# Shaping a minibinder for a Saprospira DUF7793 protein

A lone arginine stands beside an oily patch of leucine, isoleucine and phenylalanine on the target, a DUF7793 domain-containing protein from Saprospira. The binder is a helical protein of 68 residues. All structures and binding outcomes here come from computer prediction, and none has been measured.

Target sequence: MEKQNYIKTPIAKAWPIAPGIIRVVYDEVITNPDDVHAHIDQLRQTFGEGLWLLSDLRQMKKTNQEVRSALSSGKIVAVGAAVIMGNGLSKIIGNLFLKFSKPKITTRIFTDEEKAIEWLKEQVVK

Starting binder: SAERLREFIRAIVEELENHPDADYYRGPIAVLKSILANASDDEIKEKFVQFQRKFKVDPPFESIVDDF

The predicted pose of the binder on its target:
Amino acid sequence: MEKQNYIKTPIAKAWPIAPGIIRVVYDEVITNPDDVHAHIDQLRQTFGEGLWLLSDLRQMKKTNQEVRSALSSGKIVAVGAAVIMGNGLSKIIGNLFLKFSKPKITTRIFTDEEKAIEWLKEQVVK
Amino acid sequence: SAERLREFIRAIVEELENHPDADYYRGPIAVLKSILANASDDEIKEKFVQFQRKFKVDPPFESIVDDF
Repeated sequence: MEKQNYIKTPIAKAWPIAPGIIRVVYDEVITNPDDVHAHIDQLRQTFGEGLWLLSDLRQMKKTNQEVRSALSSGKIVAVGAAVIMGNGLSKIIGNLFLKFSKPKITTRIFTDEEKAIEWLKEQVVK
Repeated sequence: SAERLREFIRAIVEELENHPDADYYRGPIAVLKSILANASDDEIKEKFVQFQRKFKVDPPFESIVDDF
């Protein structure tokens, strides 16, 4: 068995990697906000609420503001997320944008997956 | 608003200039400063999108200009 409680949603693949932490690897093209809502419902039904997400966006090639807004509003399922991006410039711009946008859930952007996981583990024990 | 986007771009420049690896970011810094100096209010969103594509800023952030 490769992964416990592995699921495939309309926009991602997701599985637990530690207590309270779900890895979410997003697809290349995500443009329909209805697919995001279905994804959130599947996460909730499978993994419950109060989750911390390791959100891997490195495969994503195309999206839009409606999808981004829908993902950031998933407060019922997720209390926070570490977001993995492909390069340092994206991380810097992304984290500055988070300061401007003030997301409703705790969010931090990383390029280093191991550091993202360490940060998430610290958040879960709080 | 174009002014909110200019504020954001100025914040990016400041963060990059103070970054420990500022030398690595000289290219992006130069382009952003040129945008601040030269782009009109009507041009600046398009110029910022072009910057993001040139420096391969991940696609989720291409749409952030719509928040300004």

That arginine is target Arg68, which forms a salt bridge with binder Asp67. The patch runs along a target helix, from Leu89 to Phe100. Each round makes a replacement in the working design, the best binder so far, and only improvements are carried forward.

## Round 1: D58S

Would you expect D58S to destabilise the complex?

Result: No, predicted stability stays about the same. In a binder loop, Asp58 hydrogen-bonds to the backbone of target Gly86 and packs against target Ser90. The shorter serine keeps only a backbone hydrogen bond to Ser90, at no evident cost.

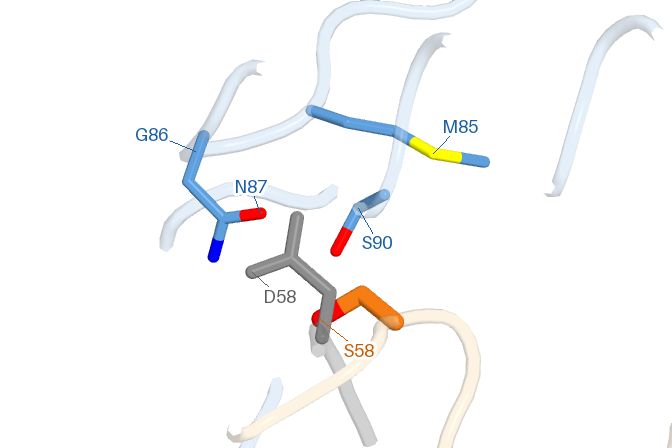
D58S beside target Met85, Gly86, Asn87 and Ser90, with the old side chain gray, the new one orange and target residues blue. These views use one predicted model apiece and draw its polar contacts as dashes; only those that persist from model to model count as bonds in the text.

## Round 2: D66S

How does D66S fare against the working design?

Result: About equally, the prediction says. On the binder's fourth helix, aspartate and serine both just graze target Gln65, so the charge seems dispensable.

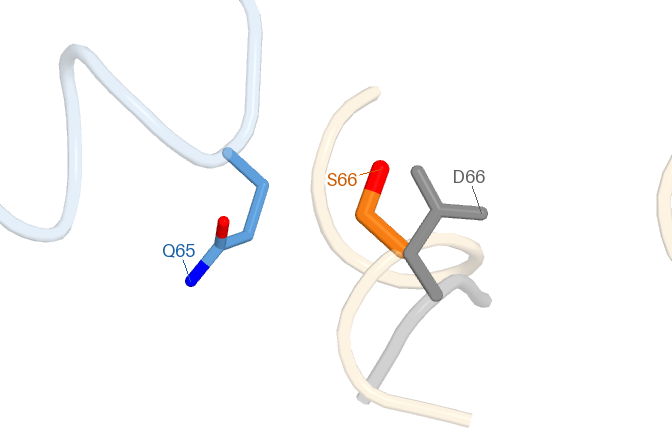
D66S near target Gln65.

## Round 3: P60A

Would P60A disrupt binding?

Result: No, it enhances predicted binding and joins the working design. Pro60, early in the fourth helix, rests against target Leu57, Met60 and Thr63, which alanine only brushes. However, binder Asp58 gains a hydrogen bond to target Ser90, and binder Phe61 now packs against that serine. Removing the rigid proline ring may let these neighbours settle better.

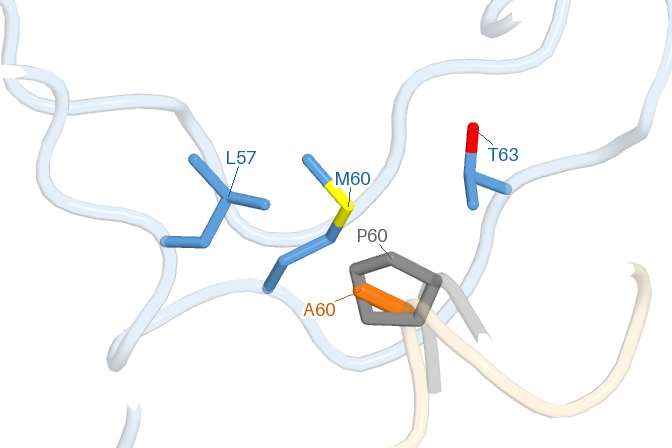
P60A with target Leu57, Met60 and Thr63.

## Round 4: V57G

Suppose V57G were introduced. What would happen to binding?

Result: It is predicted to weaken. From the binder loop, Val57 nestles against target Leu89, Ser90 and Ile93, whereas glycine makes no lasting contact. Binder Lys56 moves onto those residues, but binder Phe55 leaves Leu89 and Asp58 loses hydrogen bonds to target Gly86 and Ser90. Valine probably both covers the patch and steadies the loop.

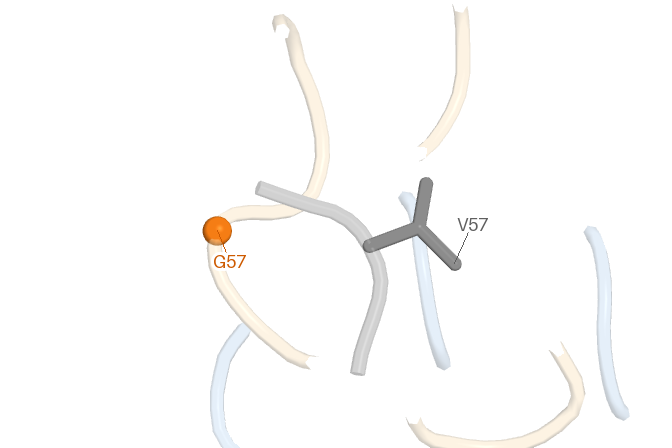
V57G, with the old binder overlaid on the new pose and no target residue near enough to draw.

## Round 5: F8L

Would you expect F8L to make the complex less stable?

Result: No, computed stability hardly changes. Phe8, on the binder's first helix, spans target Ile93, Leu96, Phe97 and Phe100. Leucine reaches only Leu96 and Phe100, while binder Ala11 picks up Leu96. A smaller hydrophobic side chain appears sufficient.

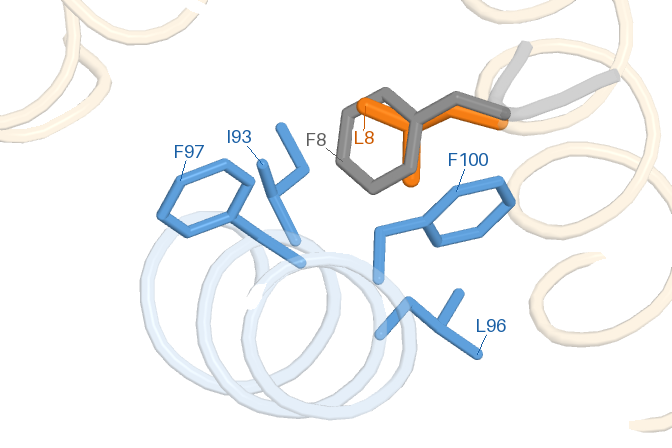
F8L against target Ile93, Leu96, Phe97 and Phe100.

## Round 6: R4K

How does R4K compare with the working design?

Result: It is predicted to do about as well. Arg4, early in the first helix, skims target Phe100. Lysine keeps the charge and gives up that marginal contact.

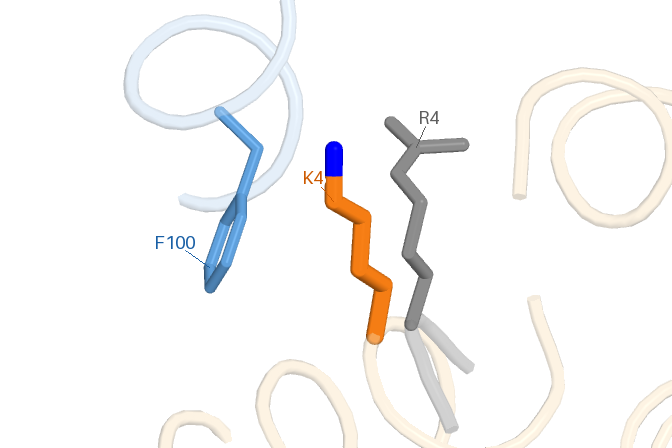
R4K near target Phe100.

## Round 7: D58S

Would D58S disrupt binding with Ala60 in the binder?

Result: No, predicted binding improves, and Ser58 is kept. The aspartate packs against target Met85 and Ser90 and hydrogen-bonds to Gly86 and Ser90. Serine retains just the backbone bond to Ser90, and binder Val57 slips off that residue. These losses do not explain the gain. Since round 1 was neutral, the benefit may depend on P60A.

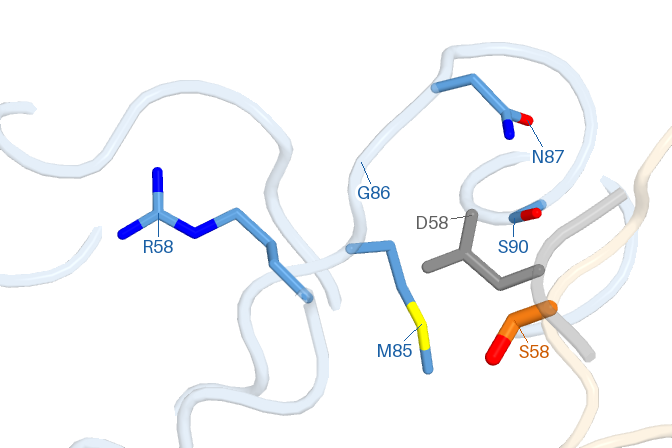
D58S among target Arg58, Met85, Gly86, Asn87 and Ser90.

## Round 8: L16E

If L16E were introduced, what would binding do?

Result: The prediction is that it weakens. Leu16, on the first helix, covers target Leu89 and Ile92, and glutamate holds only Ile92. Binder Phe51 also loses target Ile93, though binder Tyr25 gains target Gly88. A charge probably sits poorly against these oily side chains.

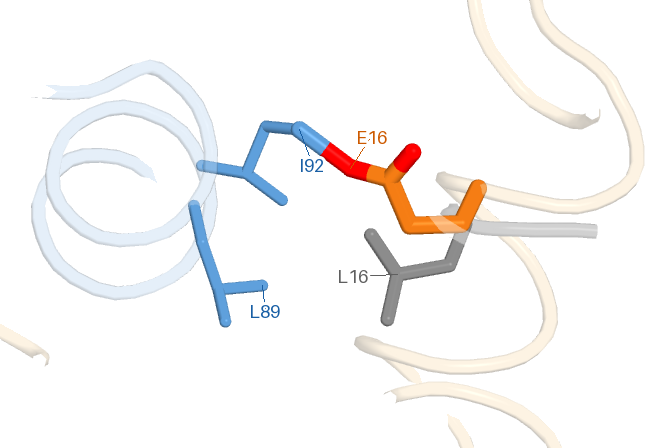
L16E facing target Leu89 and Ile92.

## Round 9: G27A

Should G27A be expected to destabilise the complex?

Result: No, modelled stability is much the same. Neither residue engages the target from this spot on the binder's second helix. Neighbouring Pro28 loses target Leu89 with no apparent penalty.

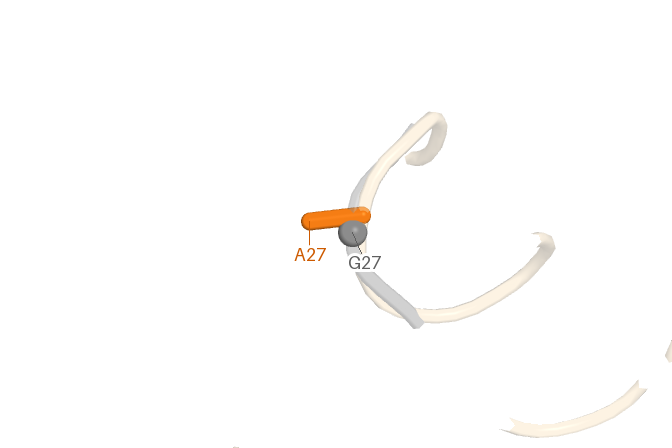
G27A, with no target residue close enough to show.

## Round 10: P59I

How does P59I fare?

Result: Roughly level in predicted binding. At the start of the fourth helix, isoleucine lies against target Met60 and Lys61, as proline does. Binder Phe61 loses target Ser90, seemingly harmlessly.

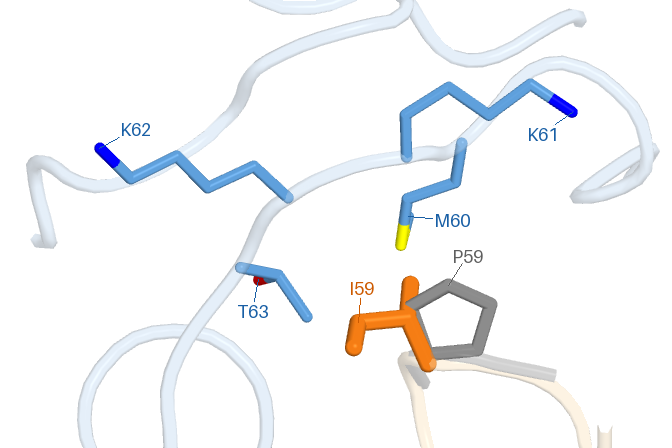
P59I beside target Met60, Lys61, Lys62 and Thr63.

## Round 11: P59Y

Would P59Y disrupt binding?

Result: Yes, predicted binding suffers. Tyrosine also meets target Met60 and Lys61, and binder His19 gains target Ile92. Binder Phe61 again loses target Ser90, but isoleucine shares that loss, so the contacts leave the drop unexplained. The large ring may be harder to accommodate.

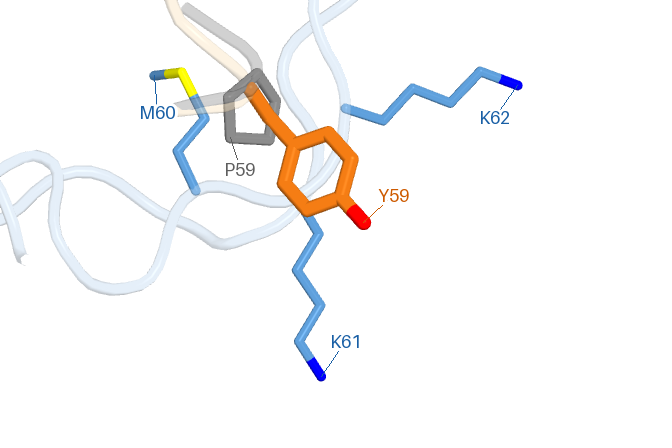
P59Y beside target Met60, Lys61 and Lys62.

## Round 12: I12L

Suppose the binder carried I12L. What would happen?

Result: Little change in binding is predicted. Both isomers pack from the first helix against target Ile93 and Leu96. Binder Phe8 and Phe51 lose Ile93 and Glu15 loses Leu96, while binder Ala11 gains Leu96 and His19 gains target Ile92. The shifts seem to balance.

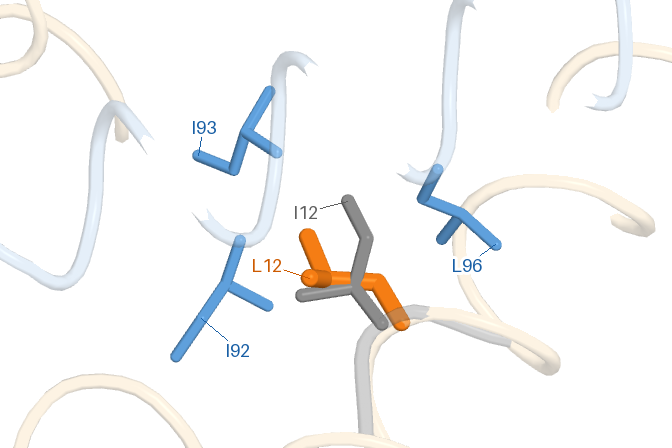
I12L with target Ile92, Ile93 and Leu96.

## Round 13: F61L

Would you expect F61L to destabilise the complex?

Result: No, the complex is predicted to be more stable, and Leu61 enters the working design. From the fourth helix, Phe61 contacts target Met85, Ser90, Gly94 and Ile109. Leucine trades Ile109 for Ile93, and binder Val57 regains Ser90. A smaller, branched side chain may fit more snugly where Gly94 leaves the target helix exposed.

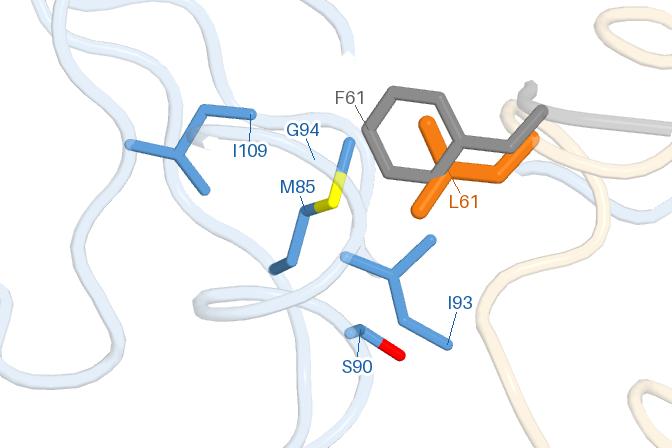
F61L among target Met85, Ser90, Ile93, Gly94 and Ile109.

## Round 14: E7D

How does E7D measure up to the working design?

Result: The two are about equal in the prediction. Glu7, on the first helix, leans on target Phe100, which the shorter aspartate scarcely reaches. This contact seems to contribute little.

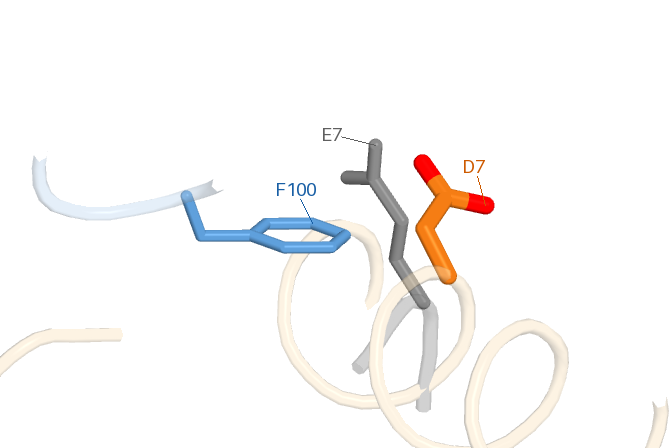
E7D near target Phe100.

## Round 15: K56F

Would K56F disturb binding?

Result: No, predicted binding looks undisturbed. This loop residue hydrogen-bonds to target Asn87 through its backbone, which phenylalanine can do as well as lysine. Binder Val57 loses target Ser90 without evident harm.

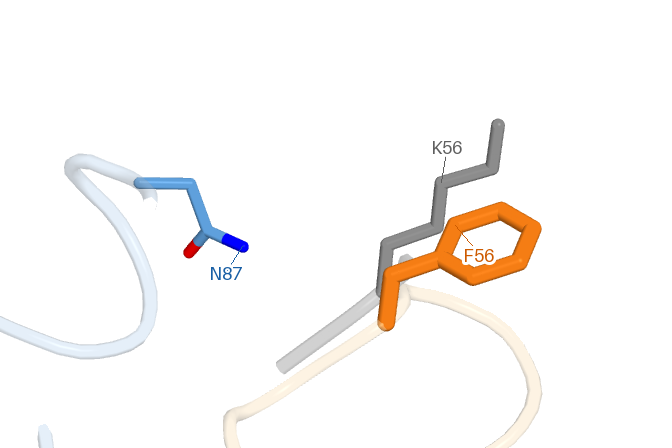
K56F beside target Asn87.

## Round 16: F55H

What would F55H do to binding?

Result: Probably very little, by the prediction. On the binder's third helix, histidine takes over phenylalanine's contact with target Leu89, though binder Phe51 loses target Ile93. A more polar ring seems acceptable here.

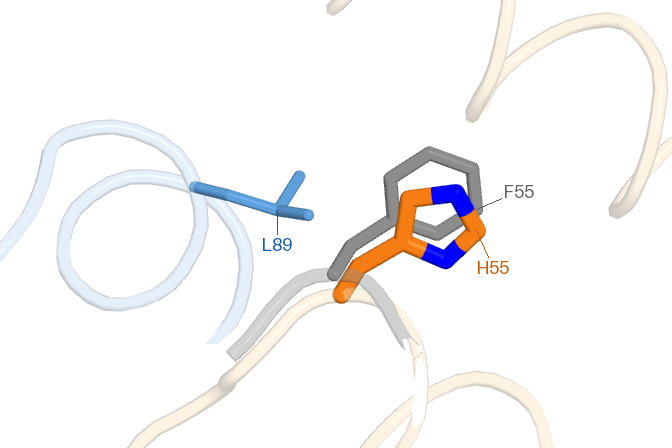
F55H against target Leu89.

## Round 17: K56R

Would you expect K56R to unsettle the complex?

Result: No, computed stability stays about level. Arginine preserves the backbone bond to target Asn87, and binder Val57 again loses target Ser90. As with phenylalanine, the side chain appears to matter little.

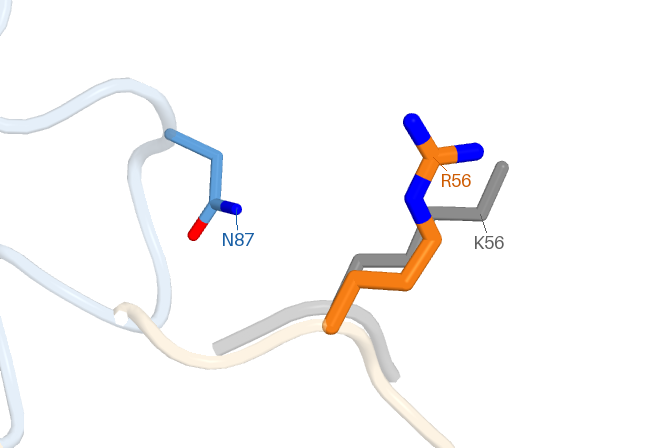
K56R beside target Asn87.

## Round 18: S58D

How does S58D fare against the working design?

Result: About equally in predicted binding. Serine here touches target Met85 and keeps its backbone bond to Ser90. Aspartate adds back hydrogen bonds to target Gly86 and Ser90 and packing on Ser90, while binder Ser63 loses target Gln65. The extra bonds bring no clear gain, yet serine's earlier advantage is not evident with Leu61 present.

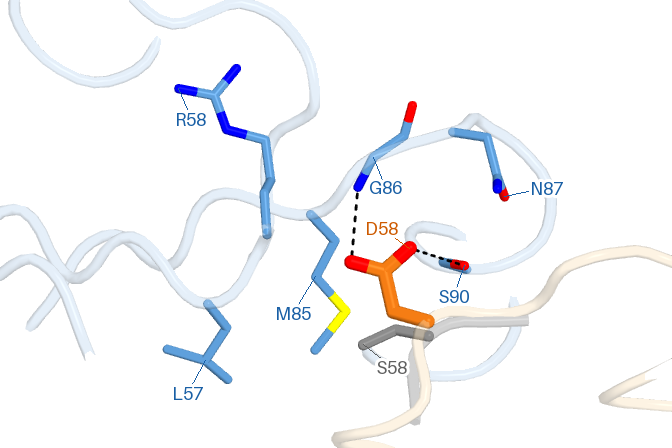
S58D among target Leu57, Arg58, Met85, Gly86, Asn87 and Ser90.

## Round 19: R4W

Would R4W disrupt binding?

Result: No, modelled binding is essentially unchanged. Tryptophan packs against target Phe100, which arginine only skims, but more aromatic contact at this edge brings no clear benefit.

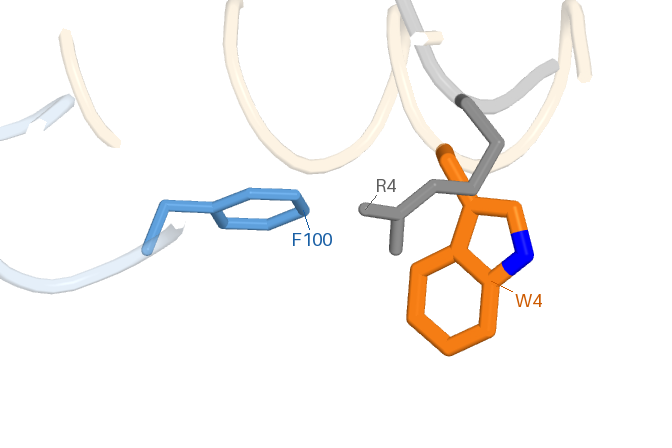
R4W against target Phe100.

## The final design: D58S+P60A+F61L

The best design is predicted to bind far better than the starting one, with a confidently modelled interface.

Final binder: SAERLREFIRAIVEELENHPDADYYRGPIAVLKSILANASDDEIKEKFVQFQRKFKVSPALESIVDDF

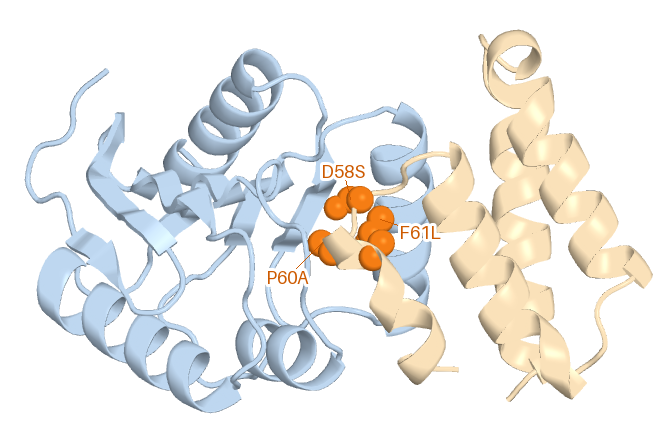
The final complex, with the target pale blue, the binder pale orange and the changed side chains as orange spheres.

## What does this target want from a binder?

The predictions favor hydrophobic cover for target Leu89, Ile92, Ile93, Leu96, Phe97 and Phe100. Binder Phe8, Ile12, Leu16 and Val57 supply much of it, and leucine serves equally at 8 or 12. Binder Tyr25 and Ile64 add to the cover, while Ser63 and Asp67 hold target Arg68, though none of these is varied.

Where the binder loop enters the fourth helix, the predictions favor smaller side chains: alanine over proline at 60 and leucine over phenylalanine at 61. Serine at 58 matches or beats aspartate, depending on its neighbours. Backbone hydrogen bonds to target Asn87 and Ser90 survive the replacements tried at binder positions 56 and 58, and positions 4, 7, 27, 55 and 66 are also tolerant.

The binder replacements to avoid, by these predictions, are glycine at 57, glutamate at 16 and tyrosine at 59, where proline or isoleucine fits.